A binder for this Uma2 family endonuclease from Actinomycetospora faced a chemically mixed site, where valines lay among acidic helix residues, arginines and loops with polar backbone groups. Covering such a surface means burying nonpolar atoms while compensating polar ones for the water they lose.

Target sequence, possibly a single domain: MPSERSVPPLTPGRLPGIRLSTPTGGGYGRAVIPVAAVIAEALEAQAPADLVVVRRAPVHFPGAVVRTPALLVAGAVRASYGPTDVRLAVEVEPTDDDRTSSPAVYGEHGVPHVWRVTPEPPTIRVFALRDGVHQQVAASAHVLAHAPFRLRVDLTEPTGR

Starting minibinder, 84 residues: SFLAALERLAGGEPPRNPEEILERIRRAMPGRDPGKEPVTEQEGYEIFAEYQAKSPRVREMAKTFARLVQEERDRREAEEAARQ

Here is the predicted structure of the unmutated complex.
Amino acid sequence: MPSERSVPPLTPGRLPGIRLSTPTGGGYGRAVIPVAAVIAEALEAQAPADLVVVRRAPVHFPGAVVRTPALLVAGAVRASYGPTDVRLAVEVEPTDDDRTSSPAVYGEHGVPHVWRVTPEPPTIRVFALRDGVHQQVAASAHVLAHAPFRLRVDLTEPTGR
Amino acid sequence: SFLAALERLAGGEPPRNPEEILERIRRAMPGRDPGKEPVTEQEGYEIFAEYQAKSPRVREMAKTFARLVQEERDRREAEEAARQ
Repeated sequence: MPSERSVPPLTPGRLPGIRLSTPTGGGYGRAVIPVAAVIAEALEAQAPADLVVVRRAPVHFPGAVVRTPALLVAGAVRASYGPTDVRLAVEVEPTDDDRTSSPAVYGEHGVPHVWRVTPEPPTIRVFALRDGVHQQVAASAHVLAHAPFRLRVDLTEPTGR
Repeated sequence: SFLAALERLAGGEPPRNPEEILERIRRAMPGRDPGKEPVTEQEGYEIFAEYQAKSPRVREMAKTFARLVQEERDRREAEEAARQ
């Protein structure tokens, strides 16, 4: 479990803890970039003006169920999100929540897109809603998508200069 | 107008915490007494919910506010975990 946010760095060749052509292994600085931050920056750079990317905001579902995805995409910044406010929820392994409930509750309440992200190896699993159930439609370190907006996220690329 | 006042305040130095943003909102409200009627986090969100679509500057301030609220929450949780 690298990084205290359970989110290891994302940058290709720098994940996790900087994939360093290192002579002695880890411990390169504190340049570990959590996978959620890399994804957030990519989504923020590409999001149209009418959408916002929000980090670690709770989503309240019926039955007093609450999920706090690493990121969400919505039409506005809000104090509280319900499922109809969320266009994409991005969940990062590895909390116990990830194993039992995240895809089901999102799909049961109509959230159209969910990504489940595994930092090592860096993989984005893309889920799309079909008949109330999220089905995985891709698993890749590189995502090209048209929803919730046209976007590209590539966890294999070096972070920018 | 209130929107215009919010836009002026959104152009200042980057805020360091959510309370700075809430104080900027309070100063934009006529008749709101400092110290007696602080703008709450919930009120801040309600104001952003109403105005962020009307102004790109206010939308950016709303995004910053949400980020800072989350950062403060994370810090408090980390401090609590360290005491346990």

All structures and binding outcomes were computed, so they are plausible guesses rather than measurements. Each variant introduced replacements into the binder's parent sequence, meaning the best design up to that point, and was compared with it.

## Variant 1: Y45F+R59F+A66E

Binder Y45, in helix 3, rested against target V77, R78 and A79. In helix 4, R59 grazed target A49, D50, V52 and G75, and A66 grazed target V54 and V77. In short, these replacements were predicted to make binding much worse. No reliable pose emerged, possibly because polar groups were lost or a carboxylate was placed beside valines.

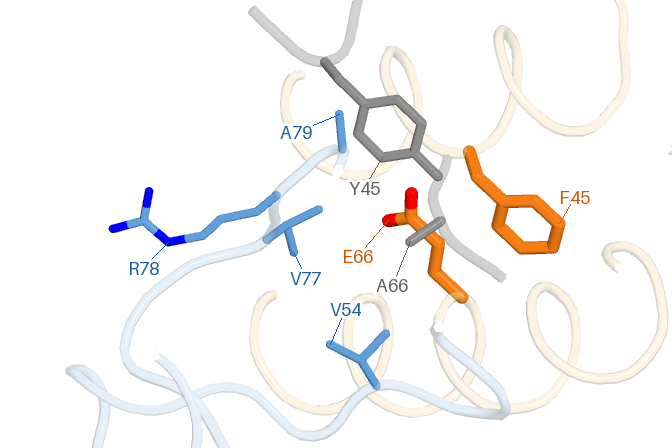
Y45F+A66E laid onto the parent pose near target V54, V77, R78 and A79, with old side chains gray, new ones orange and target residues blue. Only one of the repeated predictions is pictured each time, with dashes for its possible hydrogen bonds; the discussion ignores those that don't recur across predictions.

## Variant 2: E37A+Q52G+D74R

Binder Q52, in helix 3, lay against target A76 and V77 and hydrogen-bonded to the latter's backbone. Binder D74, in helix 4, brushed target R56, while loop residue E37 had no persistent contact. The variant was predicted to bind far less tightly than the parent sequence. Its placement was uncertain; glycine could not supply the glutamine's hydrogen bond and may also have loosened the helix.

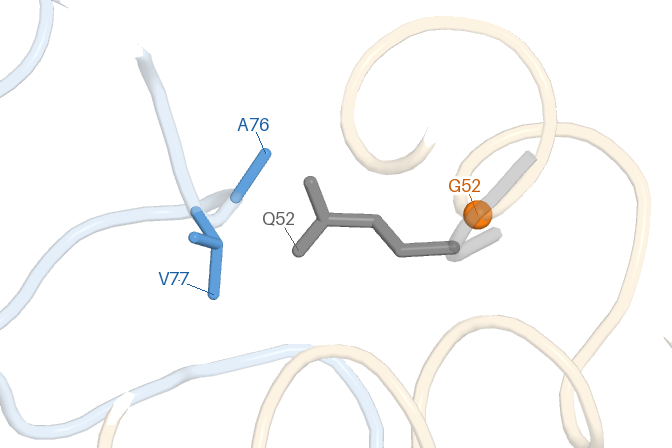
Q52G beside target A76 and V77.

## Variant 3: Y45N+R59Q

Binder Y45 covered the target's V77–A79 loop, and R59 lightly touched the region around target D50 and G75. Upon Y45N+R59Q, the modelled complex formed much less readily. No binding mode was well defined, and the shorter amides may have lacked the ring's surface or the arginine's reach.

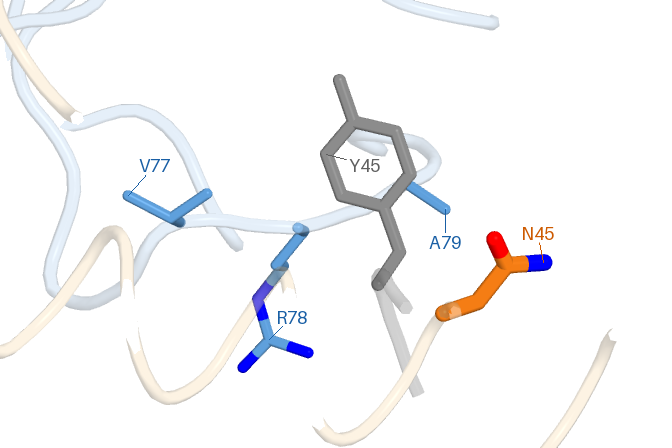
Y45N laid onto the parent pose, with target V77, R78 and A79.

## Variant 4: K63R+Q70G

In binder helix 4, K63 leaned on target V52, and Q70 on target R55 and R56. In our computational screen, K63R+Q70G was predicted to strengthen binding greatly, and the variant became the parent sequence.

Binder R63 hydrogen-bonded to the backbone of target P48, A49 and L51 and lay against target A49 and V52, while G70 only skimmed target R55. Elsewhere, binder Q42 gained a hydrogen bond to the target A79 backbone, binder A49 met target R78, and binder R67 met target E44, although binder Y45 left target R78 and A79. A guanidinium group can span neighbouring carbonyls better than a lysine amine, and glycine may have made room for the helix to settle. Their contributions could not be separated.

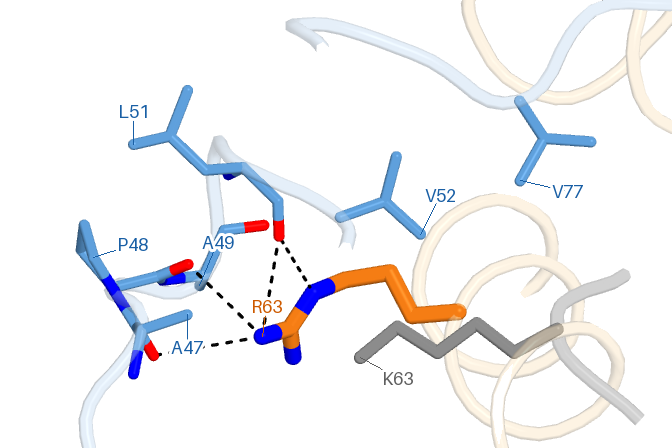
K63R among target A47, P48, A49, L51, V52 and V77.

## Variant 5: Q52R+R63A

Binder Q52 held the backbone of target V77, and R63 that of the target's P48–L51 loop. For this variant, the computed affinity declined sharply. It found no dependable pose, perhaps because alanine could not reach the loop and arginine fitted the glutamine's site poorly.

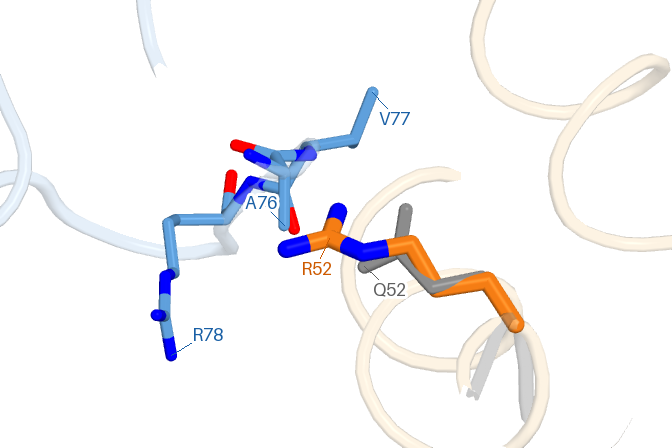
Q52R laid onto the parent pose, with target A76, V77 and R78.

## Variant 6: R59H+G70W+R73W

In the parent sequence, R59 now hydrogen-bonded to the backbone of target D50 and G75. Farther along helix 4, G70 skimmed target R55 and R73 lay against target R56. The prediction, in brief, was much worse binding. The binder could not be placed reliably; histidine was probably too short to bridge the loops, and the tryptophans may have crowded the target arginines.

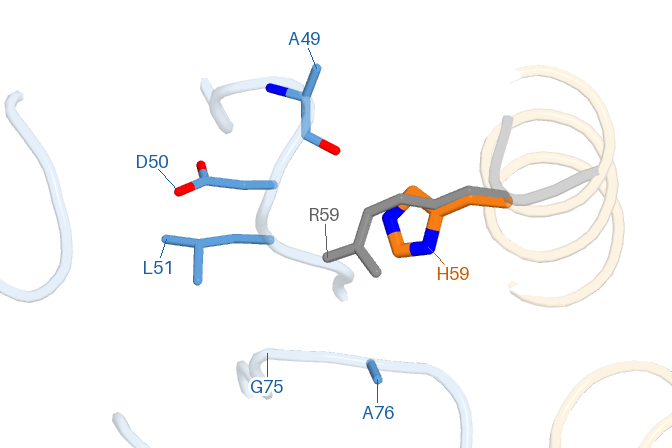
R59H laid onto the parent pose, with target A49, D50, L51, G75 and A76.

## Variant 7: Q42D+R73E

Binder Q42, in helix 3, hydrogen-bonded to the target A79 backbone, and R73 contacted target R56. This variant was expected to bind less tightly than the parent sequence. It adopted a different pose, with salt bridges from D42 to target R14 and from E73 to target R56. These charge pairs apparently did not compensate for leaving the earlier arrangement.

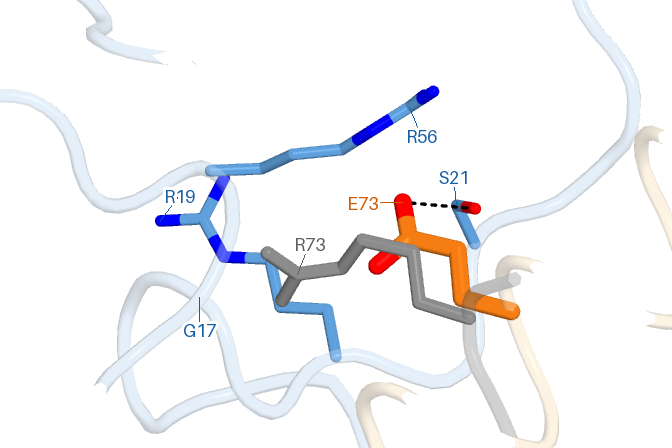
R73E with the parent binder laid onto the new pose, near target G17, R19, S21 and R56.

## Variant 8: E46F+A62L+G70A

Binder E46, in helix 3, touched target A79. In helix 4, A62 sat against target V77 and G70 near target R55. With these replacements, the complex was predicted to form far less readily. No convincing pose remained. Every replacement added bulk, suggesting that the interface had little spare room.

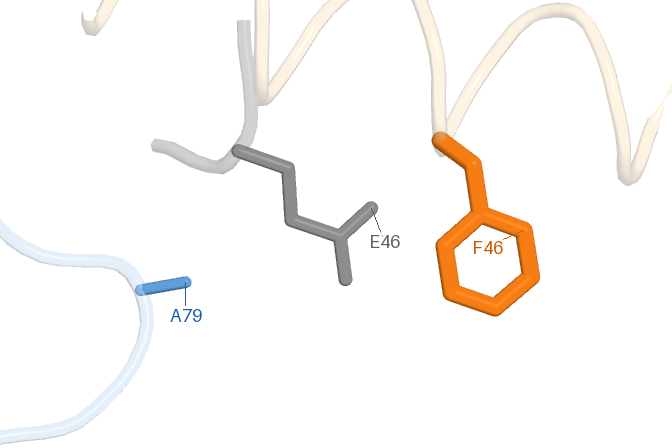
E46F laid onto the parent pose beside target A79.

## Variant 9: R63I+D74N

Binder R63 engaged the target's P48–L51 backbone, and D74 formed salt bridges with target R55 and R56. The screen predicted that R63I+D74N would weaken binding substantially. In a shifted pose, I63 retained contact with target V52 but offered the loop no hydrogen bonds, and N74 hydrogen-bonded to target R56. Binder R67 moved from target E44 to R55. Nonpolar contact at position 63 seemed a poor substitute, though the lost salt bridges may also have mattered.

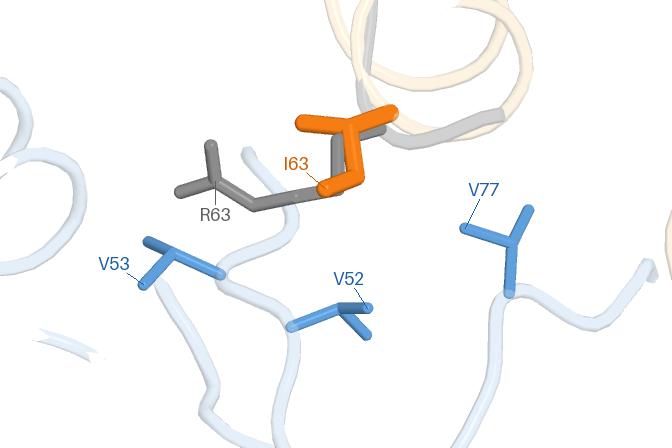
R63I with the parent binder laid onto the new pose, near target V52, V53 and V77.

## Variant 10: Y45W+A62Q

Binder Y45 and A62 both pressed against target V77. For the Y45W+A62Q variant, the predicted affinity fell steeply. The complex had no well-supported geometry, plausibly because the enlarged side chains competed for space around the same valine.

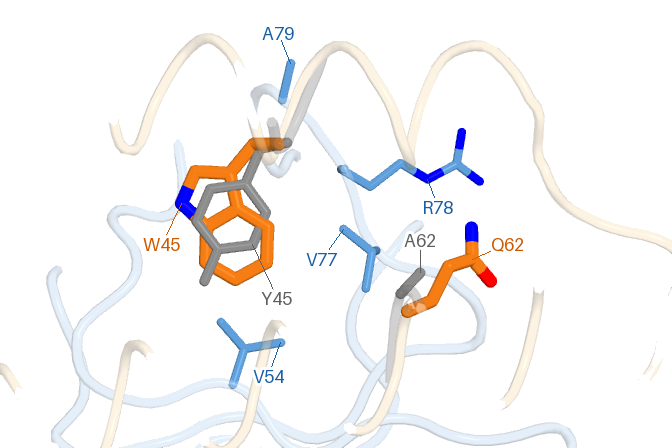
Y45W+A62Q laid onto the parent pose, with target V54, V77, R78 and A79.

## Variant 11: R63G+R73S

Binder R63 bonded to the target's P48–L51 loop, and R73 ran alongside target R56. Put briefly, much poorer binding was expected. G63 only brushed target V77, S73 hydrogen-bonded to target R56, and binder Q52 lost its packing against target V77. The serine's bond probably could not offset the missing loop interactions.

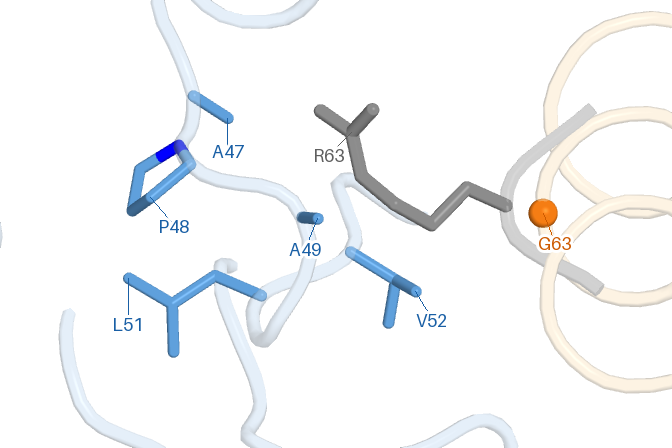
R63G near target A47, P48, A49, L51 and V52.

## Variant 12: A62V+G70Q+E77T

Binder A62 contacted target V77, G70 lay near target R55, and E77, late in helix 4, formed a salt bridge with target R56. The modelled complex held together far less tightly than that of the parent sequence. Its pose was unresolved. Added bulk, the lost charge pair and the modest helix propensity of valine and threonine were all possible causes.

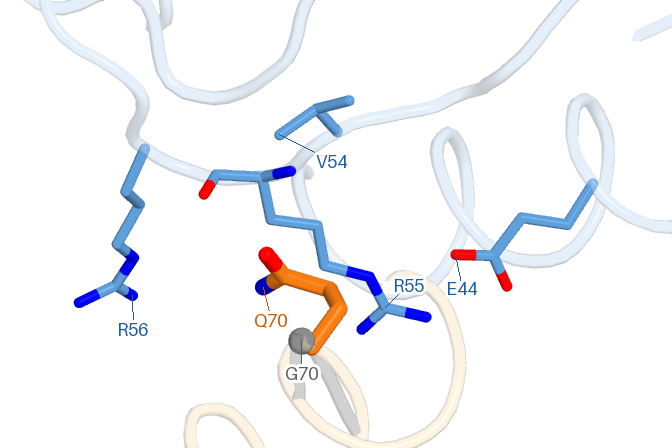
G70Q laid onto the parent pose, with target E44, V54, R55 and R56.

## Variant 13: L9Y+F48L+G70Q

Binder L9, in helix 1, had no lasting target contact. F48, in helix 3, grazed target V77, and G70 grazed target R55. Upon these replacements, the complex was expected to form much less readily.

Y9 stayed off the interface and L48 remained marginal, while Q70 rested on target R55. The pose shifted, removing the Q42 hydrogen bond to target A79 and returning binder Y45 to target R78 and A79. This partial reversal of variant 4 suggested a role for G70, although the other replacements might have disturbed the binder's fold.

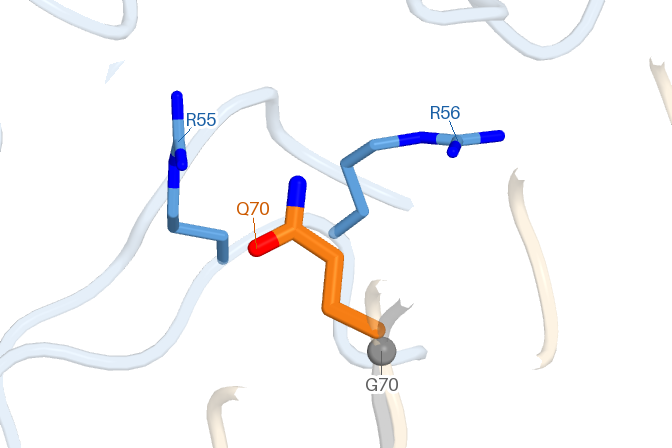
G70Q with the parent binder laid onto the new pose, beside target R55 and R56.

## Variant 14: A62M+R63F+E71T

Binder A62 met target V77, R63 held the target's P48–L51 loop, and E71, also in helix 4, lay near the like charge of target E44. In our screen, this combination was predicted to weaken binding severely. No pose could be trusted. Any relief of repulsion was presumably outweighed by crowding or by phenylalanine's inability to hydrogen-bond to the loop.

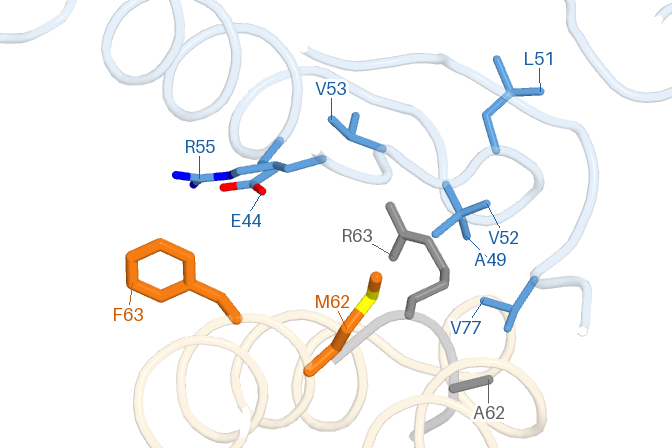
A62M+R63F laid onto the parent pose, with target residues including A49, L51, V52 and V77.

## Variant 15: Q52L+R63L+R67A

Binder Q52 and R63 both hydrogen-bonded to the target backbone, and R67 rested against target E44. For this variant, the computed affinity dropped markedly. No clear pose was obtained, consistent with leucine side chains leaving those backbone groups without partners.

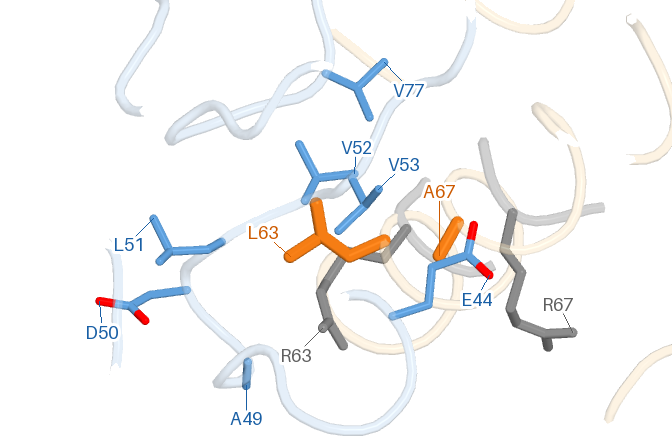
R63L+R67A laid onto the parent pose, with target residues including E44, A49, L51 and V52.

## Variant 16: K54E+E71R+D74S

Binder K54, in helix 3, made no sustained contact, E71 faced target E44, and D74 paired with target R55 and R56. In short, K54E+E71R+D74S was predicted to improve binding, and it was carried forward.

R71 formed salt bridges with target E41 and E44, despite lying near the positive target R55. S74 hydrogen-bonded to target R55, and E54 remained out of steady contact. Turning repulsion into attraction at position 71 was the most plausible explanation, but that replacement was not tested alone.

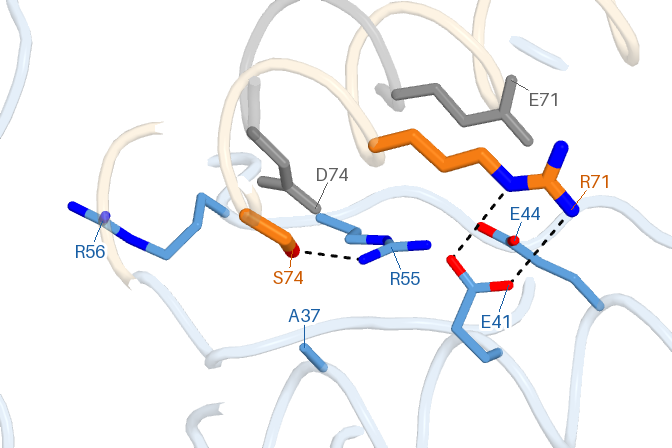
E71R+D74S with target A37, E41, E44, R55 and R56.

## The resulting design and the target's preferences

The best design overall was variant 16, which carried K54E+K63R+Q70G+E71R+D74S. It had a confidently modelled interface and was predicted to bind far better than the starting minibinder.

Final sequence: SFLAALERLAGGEPPRNPEEILERIRRAMPGRDPGKEPVTEQEGYEIFAEYQAESPRVREMARTFARLVGRERSRREAEEAARQ

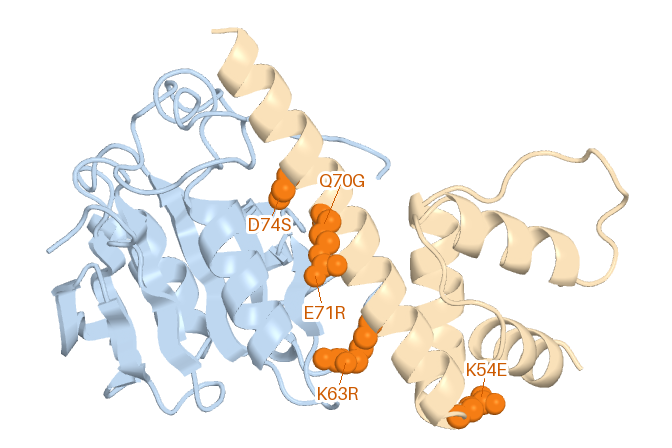
The final complex, with the target pale blue, the binder pale orange and side chains that differ from the start as orange spheres.

Because replacements always came in groups, the preferences at individual positions remained inferences. The predictions favored hydrogen-bonding side chains able to reach the target's loop backbone: arginine at binder position 63 for target P48, A49 and L51, arginine at 59 for target D50 and G75, and glutamines at 52 and 42 for target V77 and A79, respectively. They also favored a close fit, with binder Y45 and the small A62 against target V77, and glycine at 70. Toward the end of helix 4, they favored complementary charges, with binder R71 facing target E41 and E44 and binder E77 facing target R56, supported by hydrogen bonds from binder R73 and S74.

The predictions argued against enlarging binder positions 62 or 70, exchanging the tyrosine at 45, or putting short or nonpolar side chains at 52, 59 or 63. New salt bridges appeared worthwhile only when the hydrogen bonds to the target backbone were preserved.